Biochemist: The target is the baseplate wedge subunit from Moabitevirus: MATNLIDAMNNPGQPEYYSRGFYNIVEDHLQWLQDPINSNMYKVSGMEAHRYYGRFYAYLRDVVGANKPEYYYTILRVNNMTSPMQFDENWHEVLIPKDGKIDTLMEKYLAFKAG

The starting nanobody, numbered sequentially along its chain, is: EVQLVESGGGLVQAGGSLRLFCAASGFTYGGPPMAWLRQAPGKRREWVADIRYDGAANYADSVKDRFTISRDNAKNTVSLQMNSLKPEDTAIYFCARTNIFDSDLDYSDPDVYDYWGQGTQVTVSS

Structural biologist: Every structure and binding effect here comes from prediction rather than laboratory measurement.

Biochemist: Is the nanobody's G26K+G31Y variant predicted to bind more strongly?

Structural biologist: No, far more weakly, with no reliable placement on the target. Originally, binder G26 only grazes target D99, while G31 makes a backbone hydrogen bond to target V64. That close approach may leave no room for tyrosine, though either change could be responsible.

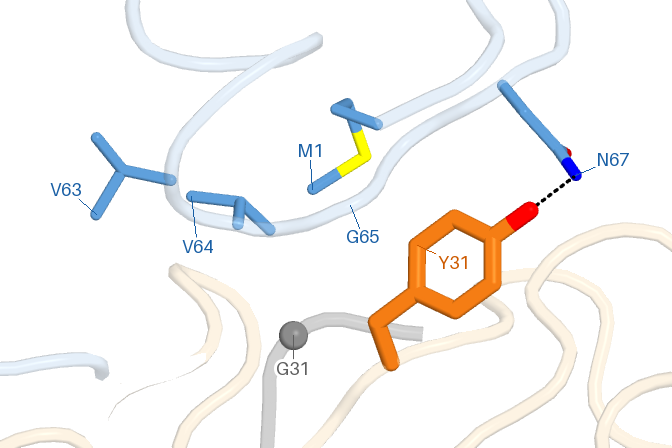
G31Y near target V63, V64 and G65, with the old residue gray, the new one orange and target residues blue. Dashes in these pictures mark polar contacts in a single prediction; some don't hold up in repeat predictions, and the text doesn't count them.

Biochemist: Suppose I say F101Y would impair recognition. True?

Structural biologist: Not true; predicted recognition stays steady, so the starting design remains the current lead. Both rings rest against target Y42 and V63, with a backbone hydrogen bond to K43. Tyrosine also reaches target E48 and hydrogen-bonds to it, without evident benefit.

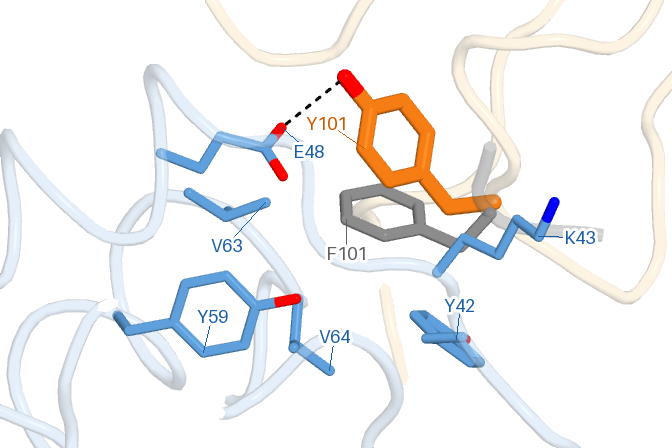
F101Y beside target Y42, K43, E48 and V63.

Biochemist: I'm curious whether Y29R+G31L holds the target more firmly.

Structural biologist: No, far less firmly in the prediction, which finds no convincing complex. Binder Y29 normally nestles among target V64, A66, I96 and P97, hydrogen-bonding to P97's backbone. Charged arginine probably suits that nonpolar patch poorly, and leucine may crowd the backbone contact at binder position 31.

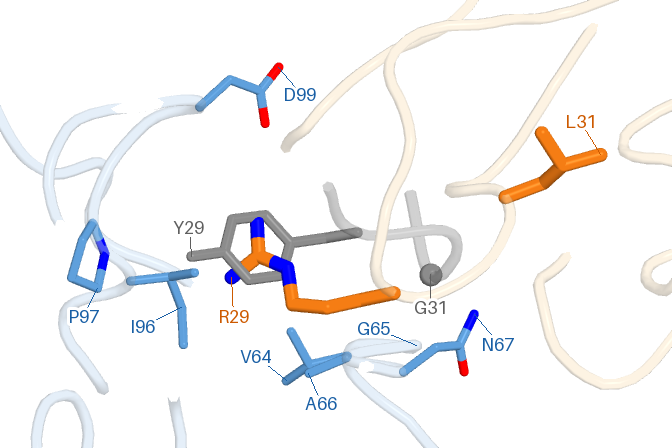
Y29R+G31L overlaid on the earlier pose, near target V64, A66, I96 and P97.

Biochemist: What does N99Y+S103P do to binding?

Structural biologist: It weakens predicted binding. Binder N99 and S103 only brush the target. The new tyrosine lies against target N40 and K98 and hydrogen-bonds with Y42 and D99, while the proline meets target K43 and binder I100 gains target N40. These added contacts don't explain the decline.

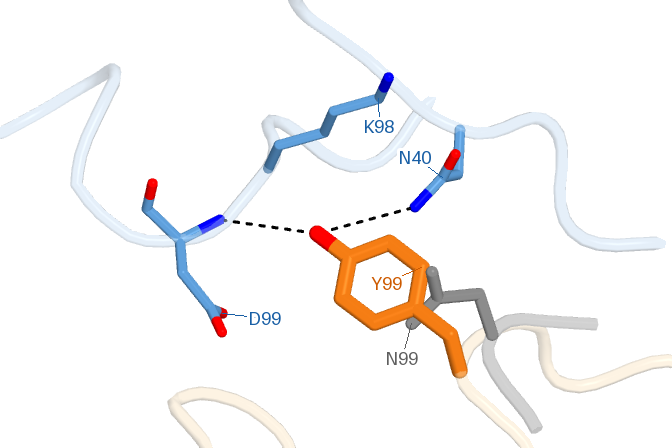
N99Y beside target N40, K98 and D99.

Biochemist: Is T28S+F101Y predicted to bind more strongly?

Structural biologist: Yes, it appears to, and it becomes the current lead. Serine keeps threonine's hydrogen bonds to target D99 but, lacking the methyl group, loses contact with target Y71. Binder Y101 again bonds to target E48. Since F101Y alone is neutral, I infer that serine helps, by itself or in combination.

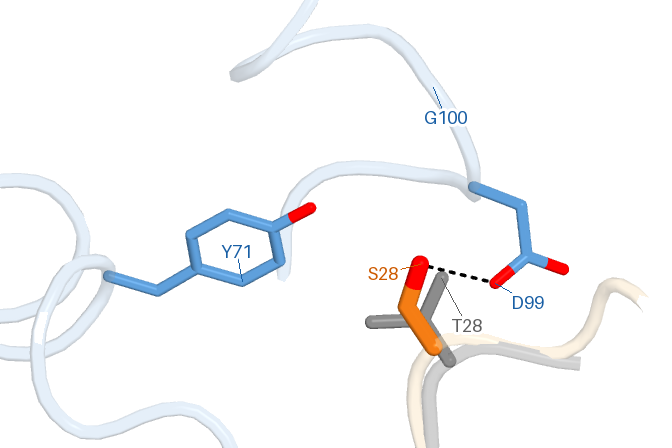
T28S beside target Y71, D99 and G100.

Biochemist: T98A+N99A would impair recognition. True?

Structural biologist: Not true; modelled recognition is about the same, and the candidate is set aside. Binder position 98 has no steady target contact either way. Position 99 loses its backbone hydrogen bond to target N40, and binder Y101 loses its own to K43. Binder I100 now leans on target Y42, perhaps compensating.

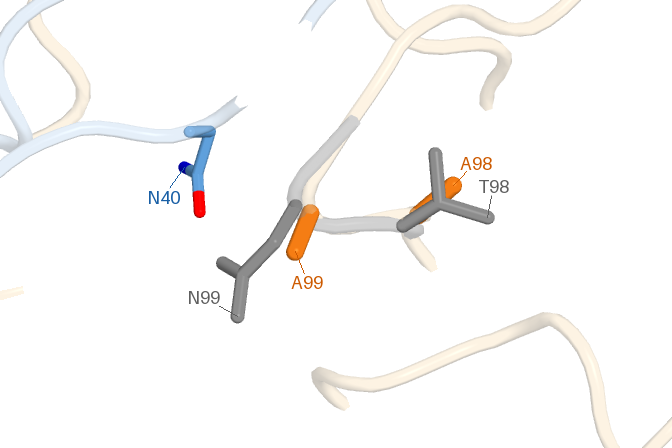
T98A+N99A with target N40.

Biochemist: Would S28R+G31E leave the target more firmly bound than the current lead does?

Structural biologist: No, the expected hold is much weaker, with no dependable binding arrangement. Binder S28 and G31 normally hydrogen-bond to target D99 and V64, respectively. Arginine might seem a natural partner for aspartate, but long, charged side chains may not fit where these small residues sit.

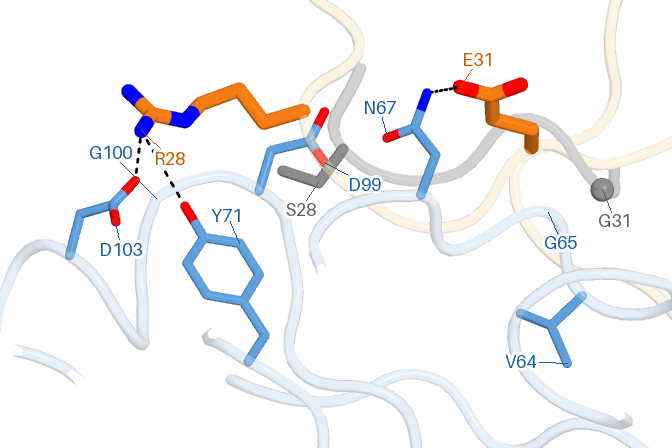
S28R+G31E near target V64, G65, Y71 and D99.

Biochemist: What does G26R+Y29R do to binding?

Structural biologist: It sharply weakens computed binding, leaving the nanobody's placement uncertain. Binder G26 hardly meets the target, so I suspect the loss of Y29's ring and hydrogen bond around target P97, although this pair doesn't isolate that.

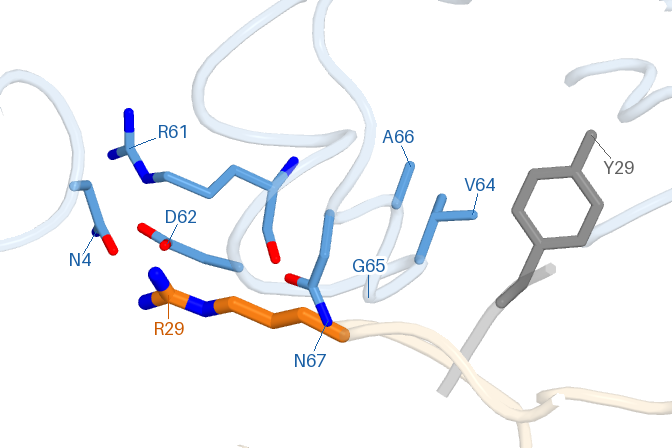
Y29R overlaid on the earlier pose, near target V64, G65 and A66.

Biochemist: Is S28G+Y29A predicted to bind more strongly?

Structural biologist: No, far more weakly, and no trustworthy complex emerges. Glycine removes the hydroxyl that bonds to target D99, and alanine removes the ring lying against target V64, A66, I96 and P97. Neither adds bulk or charge, which suggests that the lost interactions matter, though a floppier loop could contribute.

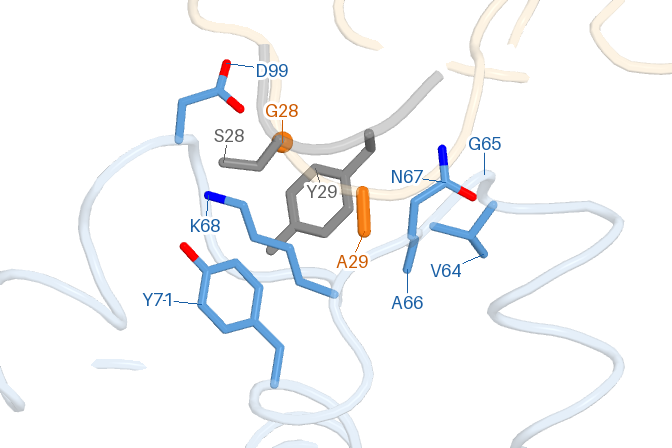
S28G+Y29A overlaid on the earlier pose, near target V64, A66 and D99.

Biochemist: True or false: G26S+F27D would impair recognition.

Structural biologist: True, predicted recognition suffers badly, with no clear docking position. Binder G26 and F27 only skim target D99, so direct contacts explain little. Aspartate might repel that acidic residue, or the original pair might support the shape of CDR1, the first binding loop.

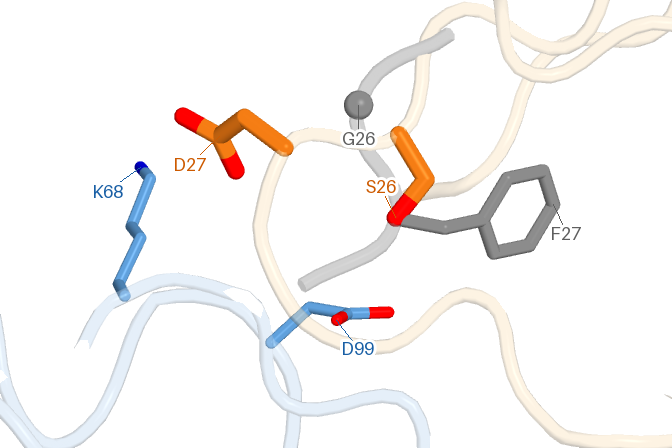
G26S+F27D overlaid on the earlier pose, near target K68 and D99.

Biochemist: I wonder whether Y107L gives a firmer hold.

Structural biologist: No, the modelled hold is about as firm, so the current lead stays. Neither residue at this CDR3 position steadily touches the target. Elsewhere, binder D102 gains a salt bridge to target K43, with no apparent advantage.

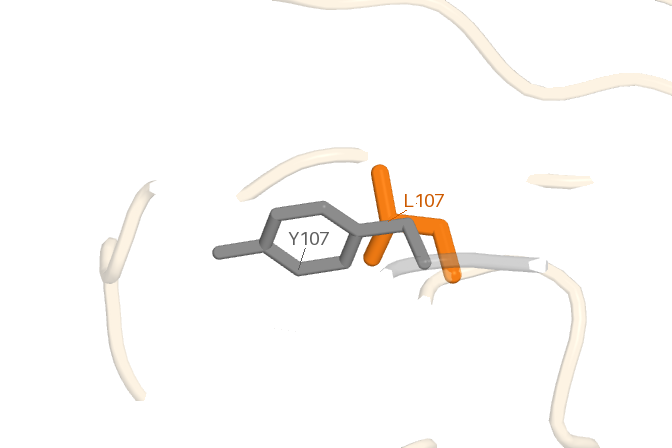
Y107L, with no target residue close enough to draw.

Biochemist: What does N99A+S103P do to binding?

Structural biologist: It strengthens predicted binding, and both changes carry forward. Alanine gives up the backbone hydrogen bond to target N40, while proline rests against target K43 where serine only grazed S45. Proline may also stiffen CDR3. It fares worse in the earlier candidate with N99Y, so any benefit seems to depend on its neighbours.

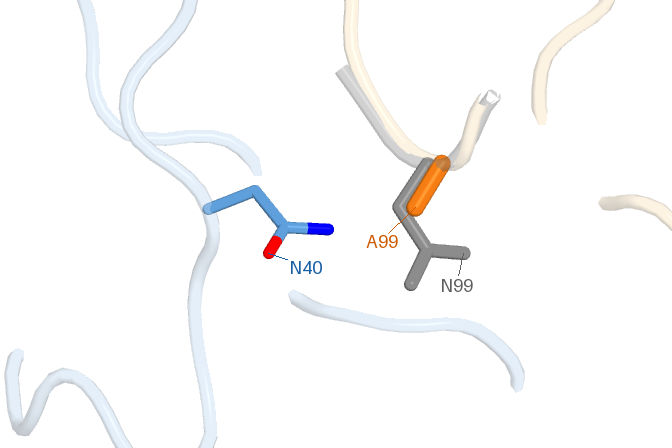
N99A beside target N40.

Biochemist: Is G31A+Y53G predicted to bind more strongly?

Structural biologist: No, it appears far weaker, without a credible bound arrangement. Binder Y53, in CDR2, loses the ring that lies against target D62 and G65. Even alanine at binder position 31 may disturb the backbone bond to target V64, but I can't separate the two effects.

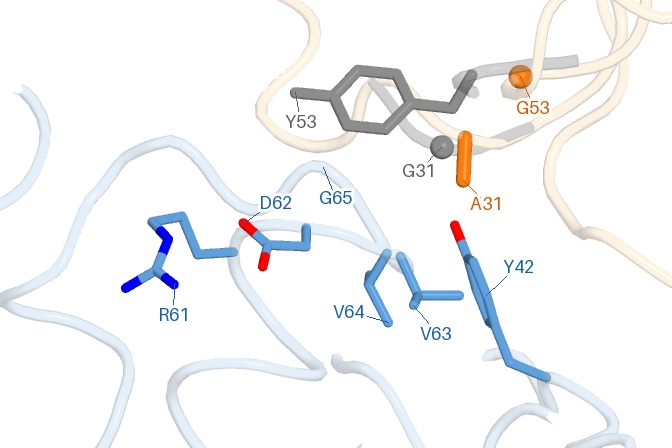
G31A+Y53G near target D62, V64 and G65.

Biochemist: D54N+T98A would impair recognition. Is that true?

Structural biologist: Not true; computed recognition improves, making this the current lead. Neither position has steady target contacts before or after, so contacts offer no explanation. Removing a negative charge or subtly reshaping the loops might help, but that is conjecture.

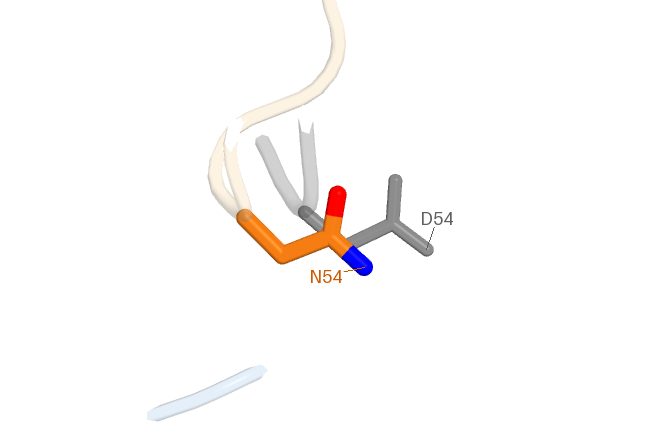
D54N, with no target residue near enough to show.

Biochemist: Does Y29K+I100V leave the target more firmly bound?

Structural biologist: No, much less firmly by prediction, and its position on the target is unresolved. Flexible, charged lysine is probably a poor substitute for tyrosine against target V64, A66, I96 and P97. Valine also shortens binder I100, which rests against target N40 and Y42.

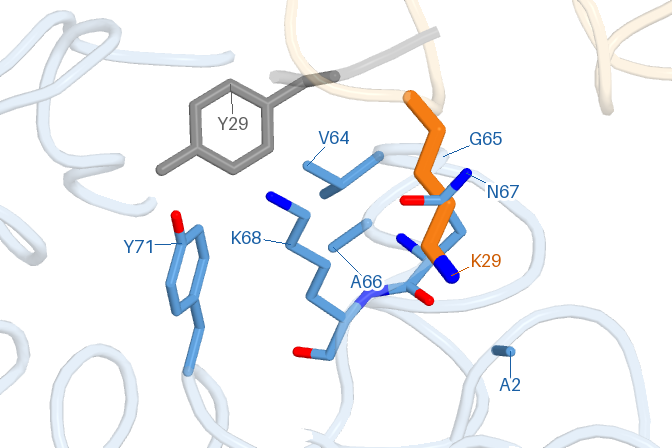
Y29K overlaid on the earlier pose, near target V64, A66 and N67.

Biochemist: What does Y101I do to binding?

Structural biologist: It strengthens modelled binding and is kept. Isoleucine retains the contacts with target Y42 and V63 and the backbone bond to K43, while giving up E48 entirely. With phenylalanine and tyrosine comparable earlier, I infer that the E48 bond is dispensable and that a branched, nonpolar side chain fits this surface better.

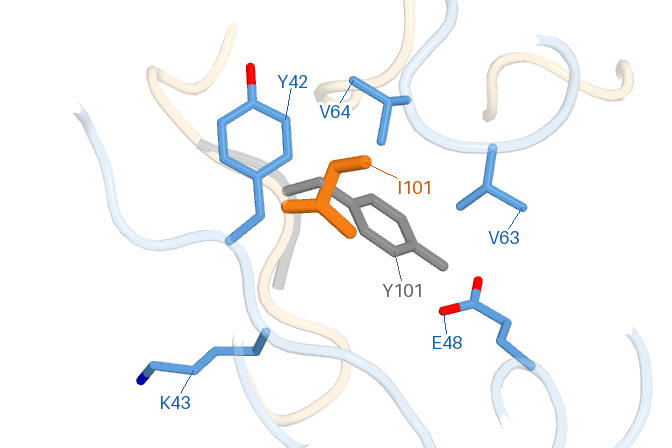
Y101I beside target Y42, K43, E48 and V63.

Biochemist: Which design is best overall?

Structural biologist: That one, carrying T28S+D54N+T98A+N99A+F101I+S103P relative to the start. It is predicted to bind far better, with a confidently modelled interface: EVQLVESGGGLVQAGGSLRLFCAASGFSYGGPPMAWLRQAPGKRREWVADIRYNGAANYADSVKDRFTISRDNAKNTVSLQMNSLKPEDTAIYFCARAAIIDPDLDYSDPDVYDYWGQGTQVTVSS

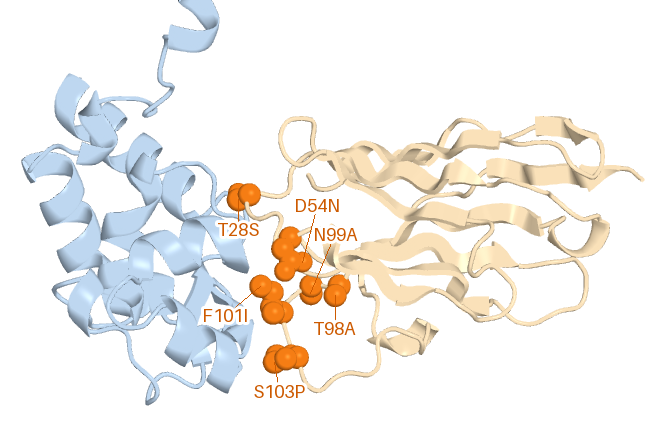
The final complex, with the target pale blue, the binder pale orange and side chains that differ from the start as orange spheres.

Biochemist: So what does this target want from a binder?

Structural biologist: In CDR1, the predictions favor a small hydroxyl side chain at 28 for target D99, tyrosine at 29 for the nonpolar patch around I96 and P97, and glycines at 30 and 31 bonding to the backbone of target V64 and G65. Binder P32 and Y53 stay against target Y42 and D62, respectively.

In CDR3, they favor isoleucines at 100 and 101 around target Y42, and alanine at 99 paired with proline at 103, which joins binder D102 against target K43. Binder N54 and A98 help as a pair without steady contact.

They argue against disturbing CDR1: every candidate replacing G26, F27, Y29 or G31 is predicted to bind far worse, although each carries two changes. Nor do they reward extra hydrogen bonds or salt bridges for their own sake.